User: The target is large ribosomal subunit protein bL9, from the unclassified Parcubacteria group.

Target sequence: MKVVLLENVKNLGQAGEVVEVADGYARNFLFPRELAAVATGSHARTAEAQKARATRASEEELATMQRLAELTDQKTIRLERPLGPQEKLHGAVTAKEVVAAIENALHISLPADVVRLPLPIHEPGQHTVTLEFPHGLEAEVTVVVGGKLQDAPRSRKEKTDGGKA

Starting minibinder: SMEGFAPEVVDLILRARALMRAGRAEEIFQEVLMAAHGAKDPREKAGLQETVRQAQRQMRKERAQ

The two are predicted to dock like this:
Amino acid sequence: MKVVLLENVKNLGQAGEVVEVADGYARNFLFPRELAAVATGSHARTAEAQKARATRASEEELATMQRLAELTDQKTIRLERPLGPQEKLHGAVTAKEVVAAIENALHISLPADVVRLPLPIHEPGQHTVTLEFPHGLEAEVTVVVGGKLQDAPRSRKEKTDGGKA
Amino acid sequence: SMEGFAPEVVDLILRARALMRAGRAEEIFQEVLMAAHGAKDPREKAGLQETVRQAQRQMRKERAQ
């Protein structure tokens, strides 16, 4: 007979699932212990629909994560940061800023904690950044941080002085 | 350290390792990913997730050649 589980039952299923069991098992073990009830057509359809929705949602989430990993893997992302004194970055580049740069460059939305950046980026140049997605999915992104001079000096005389130092 | 893993999980990991060594990681990748996603035993899930990572790294090498 079909029964709806009222609680998780080891080796049988989780609460809310509809399972087929031997009639004697249901009547002599499950029902007296309030572990299950007879699945009506309405209970059975509702439980099956909820299971199907949960399964489909889980599979869709996985497919989304896989697509994001594939879209990001081996990409090169450029990020400009003003230079401070001695050609170091004016302010470190954080994991959150790396996520934003990838999202903007690739026109995608990433999970909030996907970028693993143990230390903020303090120097210009190429940096390999790992994205960690669920289920063992990873991507490697090369982040090229360019040091950009801000507000070029207002002395805009073209470079015709010849004796350039 | 697949002690106690279900035989089908052991078989999948061994097949994936063989295909990775043969430069054919892309052929098994989706199957290992789906298995890692559906695994309920935490030890099996961890082993499958590591196999997913290994396959991705091998696929990068295969695509670079």

All structures and outcomes here come from comparing predicted interfaces, so they are computed, not measured.

The first trial is H37Y. The binder's H37, in helix 2, hydrogen-bonds to the target's S58 and also rests against E59, L62 and H135. What does tyrosine do there?

Reply: The model makes this design less likely to bind. It cannot place the binder with confidence, so there are no new contacts to read. The longer ring with its hydroxyl may fit poorly among these target residues.

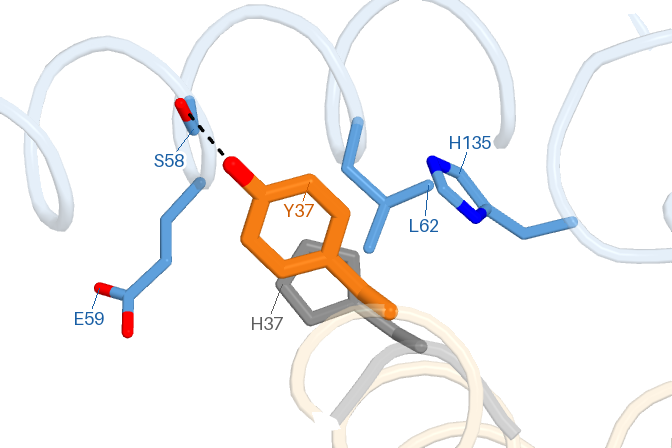
H37Y beside the target's S58, E59, L62 and H135, with the old side chain gray, the new one orange and target residues blue. Throughout, dashed lines are the polar contacts of just the one model drawn; the text goes by what most predictions agree on, which may be fewer bonds.

User: The binder's V52, in helix 3, lies against the target's G136. What about V52D?

Reply: Binding becomes less likely by the model, and the binder's position is uncertain. Glycine offers little but backbone, so aspartate probably brings a charge to a close contact with nothing to balance it.

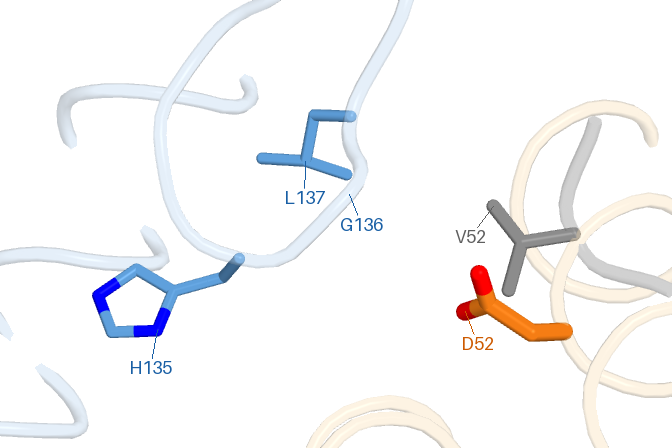
V52D with the target's H135, G136 and L137.

User: How does H37F fare, in place of the histidine that touches the target's S58, E59, L62 and H135?

Reply: It is about as likely to bind as the baseline, by the model, so histidine stays. Phenylalanine meets S58, L62 and H135, without the hydrogen bond or the E59 contact. The binder's F29 also reaches the target's Q66, while V52 leaves G136. Since this ring is tolerated, tyrosine's trouble may be its hydroxyl.

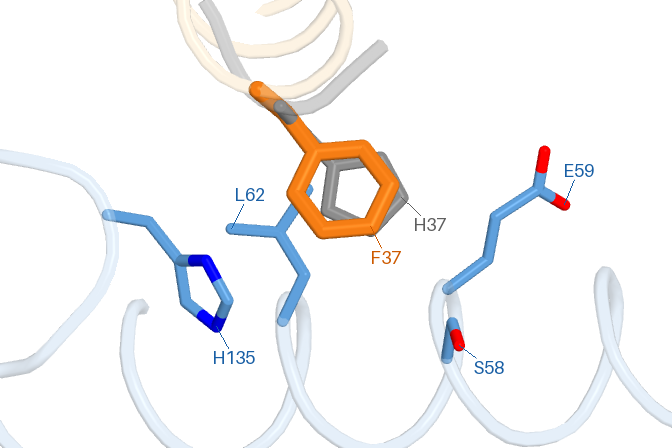
H37F among the target's S58, E59, L62 and H135.

User: Q30, in the binder's helix 2, hydrogen-bonds to the target's Q66. What happens with Q30A?

Reply: The predicted chance of binding falls, and no reliable arrangement emerges. Alanine is too short to reach Q66 and has no amide to pair with it, which suggests that this polar link helps seat the helix.

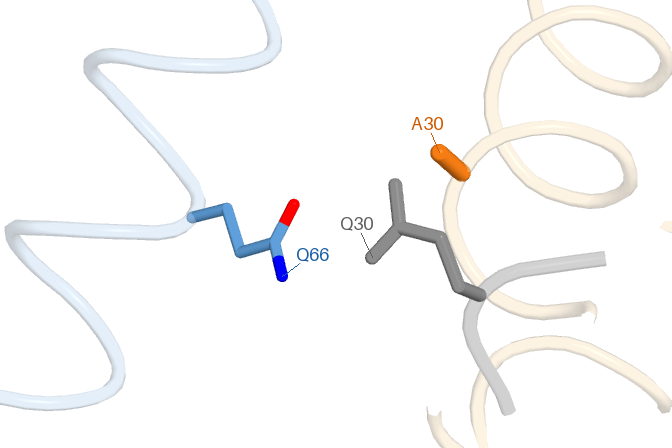
Q30A opposite the target's Q66.

User: And H37L, replacing the histidine that hydrogen-bonds to the target's S58 and lies against E59, L62 and H135?

Reply: This design is more likely to bind, by the model, and becomes the baseline. Leucine touches the same target residues with no hydrogen bond. Its branched, nonpolar side chain plausibly fits against L62 better than a flat ring does, and it also favors a helix.

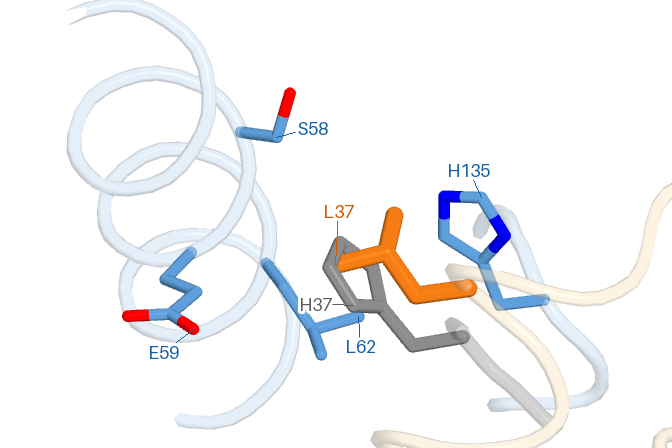
H37L surrounded by the target's S58, E59, L62 and H135.

User: The binder's L37 now contacts the target's S58, E59, L62 and H135. What does L37Q do?

Reply: The model sees no real difference in the likelihood of binding, and leucine is kept. Glutamine still touches S58, L62 and H135, and hydrogen-bonds to the target's E61 and the backbone of S58. Those bonds may offset the lost nonpolar surface, so this site seems to accept a flexible polar residue too.

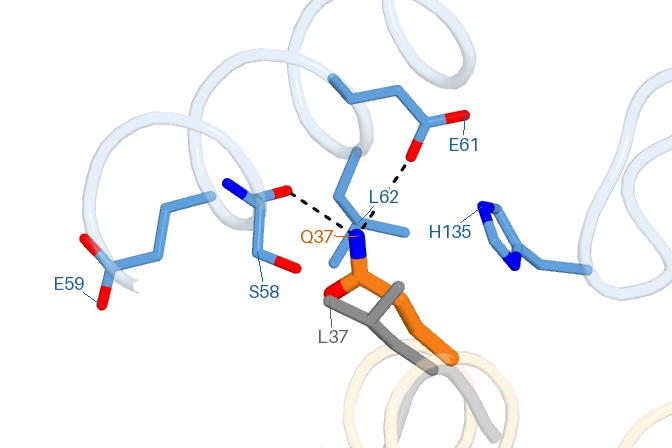
L37Q with the target's S58, E59, E61, L62 and H135.

User: L33, in the binder's helix 2, nestles against the target's L62, Q66 and L137. What about L33S?

Reply: Binding is far less likely by the model, which finds no dependable placement. Leucine bridges a target helix and strand through L62 and L137. A small polar serine would leave that greasy patch uncovered, probably removing the hydrophobic center of the interface.

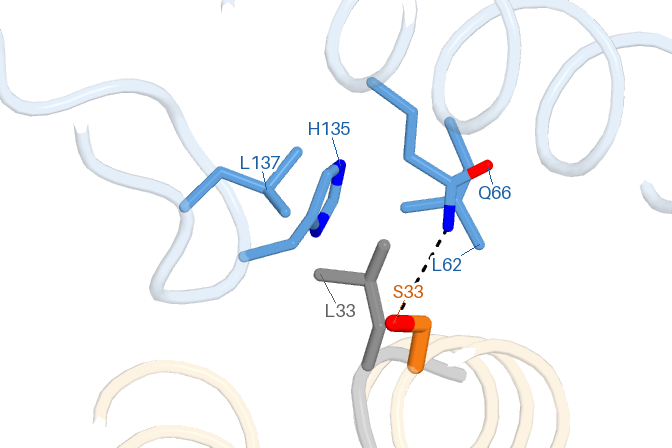
L33S facing the target's L62, Q66, H135 and L137.

User: The binder's G38, also in helix 2, has no consistent contact with the target. What comes of G38W?

Reply: The model rates it far more likely to bind, and it joins L37 in the baseline. Tryptophan lies along the target helix at T55, S58 and E59, while the binder's L37 gives up S58 and H135. The broad ring probably helps by covering surface that glycine cannot reach. Replacing glycine may also steady the binder's helix.

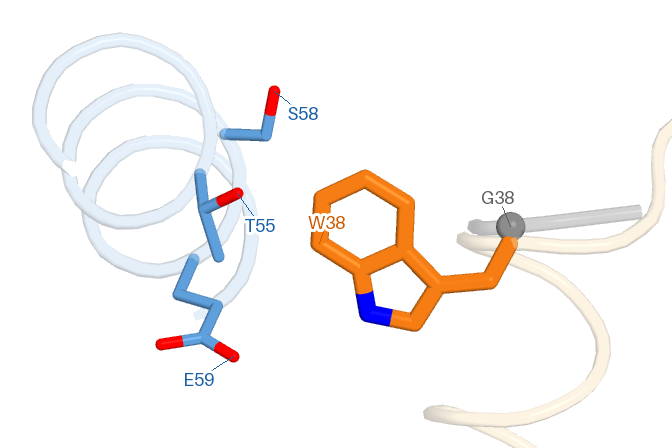
G38W alongside the target's T55, S58 and E59.

User: Q56, in the binder's helix 3, touches the target's L137 and E138 and hydrogen-bonds to the E138 backbone. How does Q56H do?

Reply: Predicted binding becomes far less likely. Histidine keeps the E138 contact and backbone bond but loses L137. Elsewhere, the binder's L37 regains H135 and R53 forms a salt bridge with E138. These contacts do not account for so large a drop, though a rigid ring may sit awkwardly against the strand.

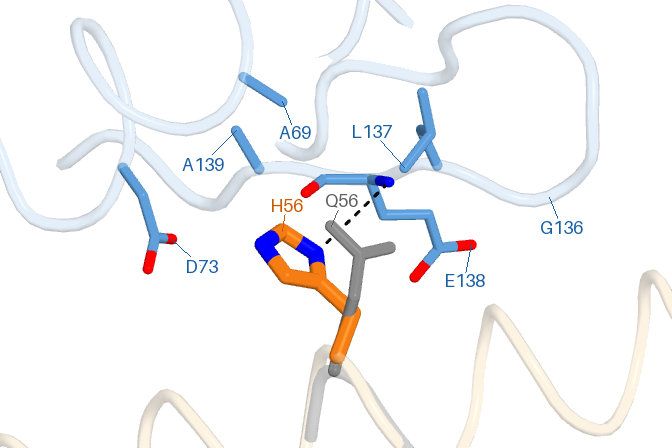
Q56H near the target's A69, D73, G136, L137, E138 and A139.

User: The binder's F29, in helix 2, leans on the target's L137. What is the effect of F29I?

Reply: By the model, the design is less likely to bind. Isoleucine loses L137 and only grazes the target's Q66, although the binder's L37 recovers S58. Being hydrophobic is apparently not enough here, and the ring's reach seems to matter.

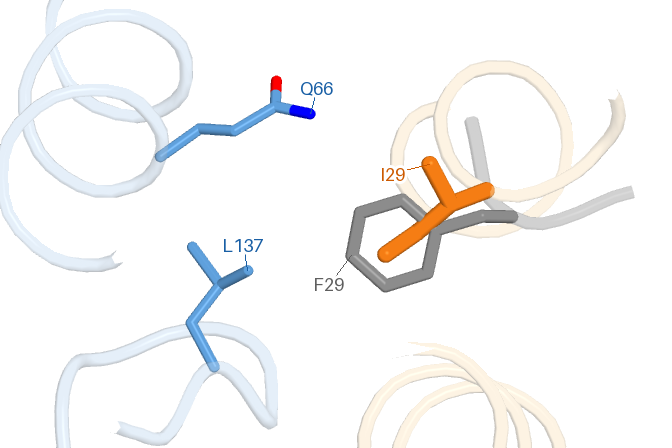
F29I with the target's Q66 and L137.

User: With W38 in place, the binder's L37 touches the target's E59 and L62. What if L37H restores the original residue?

Reply: That makes binding far less likely in the model. Histidine hydrogen-bonds to S58 and H135 and rests on L62 and H135, but loses E59. Extra hydrogen bonds need not mean a better interface, since burying a polar ring costs its contacts with water. The size of the loss hints that leucine matters more beside W38.

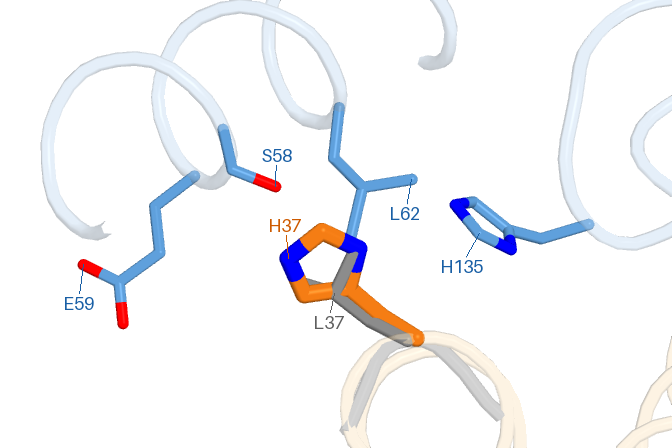
L37H, with the old binder laid onto the new pose, by the target's S58, E59, L62 and H135.

User: Q49, in the binder's helix 3, lies against the target's H135 and G136. What about Q49E?

Reply: The modelled likelihood of binding rises, so E49 is carried forward with L37 and W38. Glutamate keeps the same neighbors. The binder's K45 now hydrogen-bonds to H135 and L37 regains S58 and H135, while V52 loses a contact with L137. The negative charge may suit the histidine, or help position K45 a helical turn away.

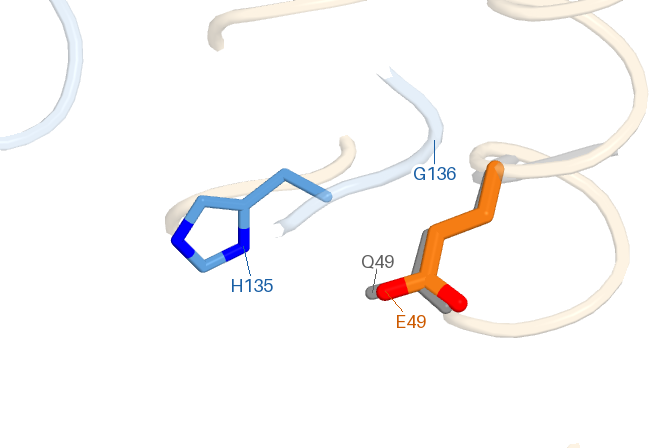
Q49E next to the target's H135 and G136.

User: How does Q56V turn out, replacing the glutamine that meets the target's L137 and E138 and bonds to the E138 backbone?

Reply: The predicted chance of binding is essentially unchanged, and glutamine stays. Valine touches only E138, without the hydrogen bond. Among other shifts, the binder's V52 reaches L137 and E49 replaces K45 in bonding to H135, while L33 leaves Q66. Valine is tolerated without the backbone bond and histidine is penalized with it, so shape probably matters more than that bond.

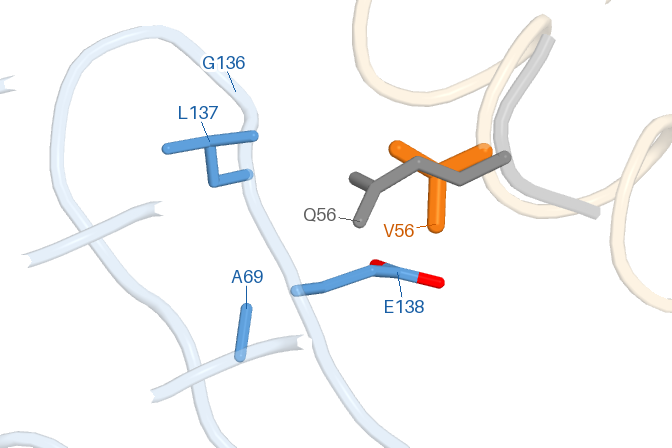
Q56V near the target's A69, G136, L137 and E138.

User: R60, in the binder's helix 3, forms salt bridges with the target's D73 and E140 and touches Q74. What does R60Q do?

Reply: The design is far less likely to bind, by the model. Glutamine manages just a hydrogen bond to D73. The binder's W38 also loses E59 and Q56 loosens against E138, though V52 gains L137. A shorter, neutral side chain presumably cannot satisfy this acidic patch as arginine does.

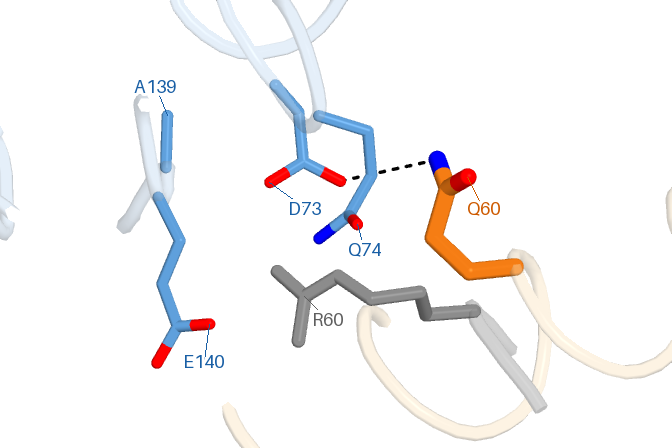
R60Q facing the target's D73, Q74, A139 and E140.

User: The binder's V52 sits against the target's G136. And V52M?

Reply: The model finds binding far less likely. Methionine still touches G136, and the binder's F29 and R60 add contacts with Q66 and D73, so the contacts do not explain the loss. Taken with the aspartate result, it suggests a tight spot that needs a side chain both compact and nonpolar.

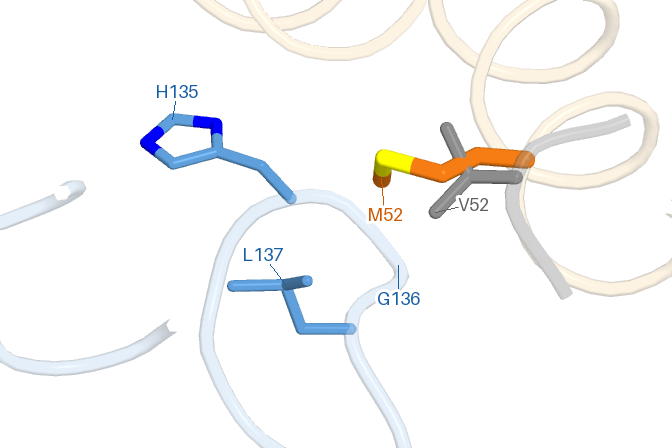
V52M against the target's H135, G136 and L137.

User: A55, in the binder's helix 3, makes no lasting contact with the target. What about A55L?

Reply: Binding is about equally likely by the model, and the change is not kept. Leucine does not engage the target either, although the binder's V52 picks up L137. Added bulk seems to offer little where it meets no target surface.

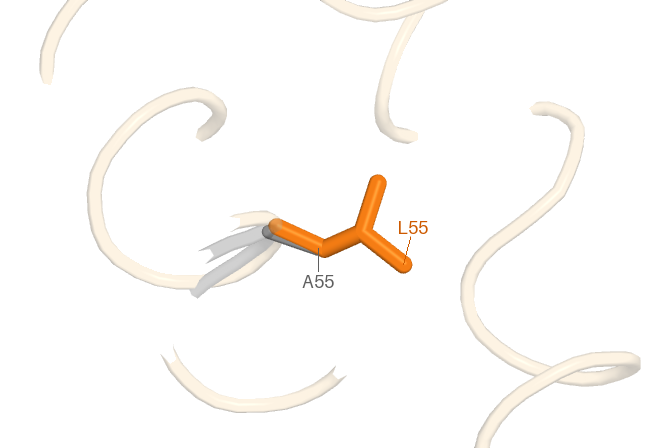
A55L, with no target residue close enough to be drawn.

User: The binder's A25, in helix 2, has no regular target contact. How does A25S compare?

Reply: It comes out level with the baseline in predicted likelihood of binding, so alanine remains. Serine finds no target partner, and the only gain is a contact between the binder's R60 and D73. The position probably lies outside the interface.

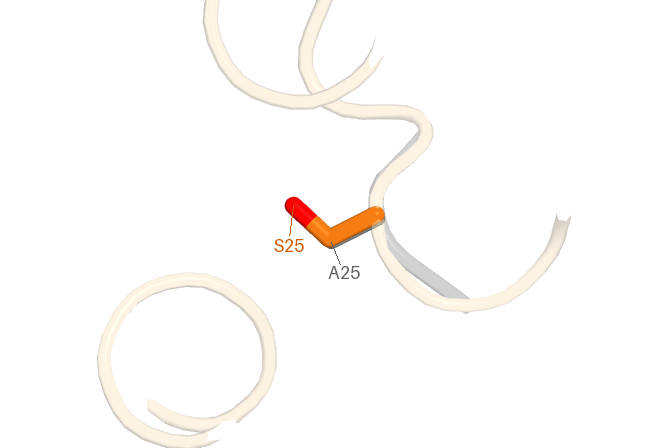
A25S, with no target residue near enough to show.

User: G47, in the binder's helix 3, has no stable contact with the target. What does G47A bring?

Reply: The modelled chance of binding hardly moves, and the baseline stands. Alanine makes no consistent target contact either. It generally suits a helix better than glycine, but any such benefit does not show here.

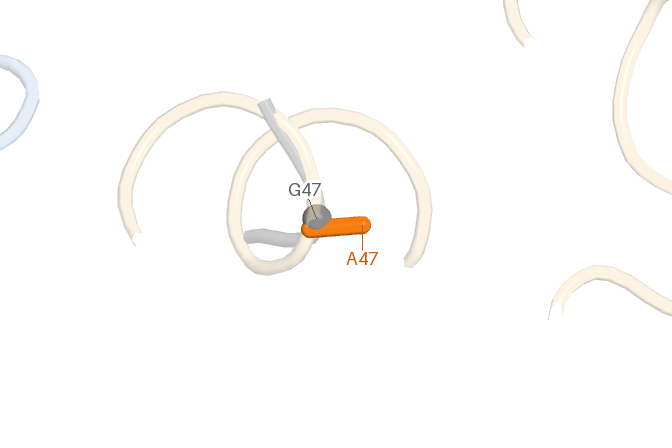
G47A, with no target residue within drawing range.

User: What about R60H, replacing the arginine that pairs with the target's D73 and E140 and touches Q74?

Reply: The model judges it less likely to bind. Histidine hydrogen-bonds to D73 but loses the salt bridges and Q74, while the binder's V52 gains L137. It is short and mostly uncharged at neutral pH, so, like glutamine, it probably lacks the reach and charge this patch needs.

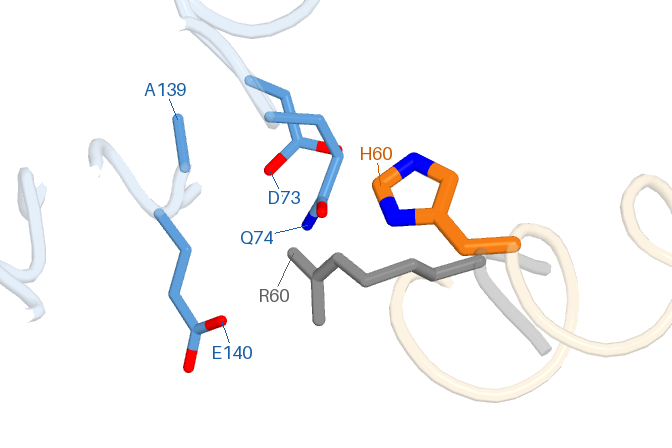
R60H with the target's D73, Q74, A139 and E140.

User: Which design is best overall, and what does this target want from a binder?

Reply: The best is H37L/G38W/Q49E, which by the model is far more likely to bind than the start and has a confidently predicted interface.

Final sequence: SMEGFAPEVVDLILRARALMRAGRAEEIFQEVLMAALWAKDPREKAGLEETVRQAQRQMRKERAQ

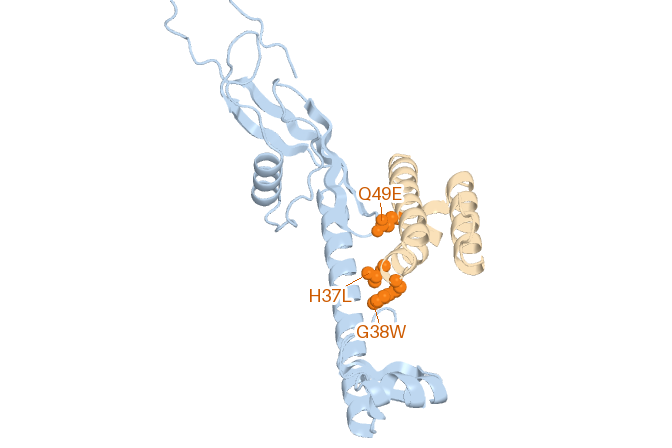
The whole final complex, target pale blue and binder pale orange, with side chains that differ from the start as orange spheres.

In the binder's helix 2, the predictions favor hydrophobic cover for the target's L62 and L137, supplied by L33 and the ring of F29, with Q30 hydrogen-bonding to Q66. They favor leucine at 37, where glutamine does about as well before W38 is added, and tryptophan at 38 to lie along the target's T55, S58 and E59.

In helix 3, they favor E49 beside the target's H135, a compact nonpolar V52 against G136, glutamine or valine at 56 next to E138, and the long, positive R60 between D73 and E140. The binder's R53 and R57 also meet E138, but no trial tests them. The changes tried at binder positions 25, 47 and 55 make little difference.

The predictions argue against shortening the binder's F29, Q30 or L33, placing tyrosine or histidine at 37, putting an acidic or long side chain at 52 or histidine at 56, and giving up the reach and charge of R60.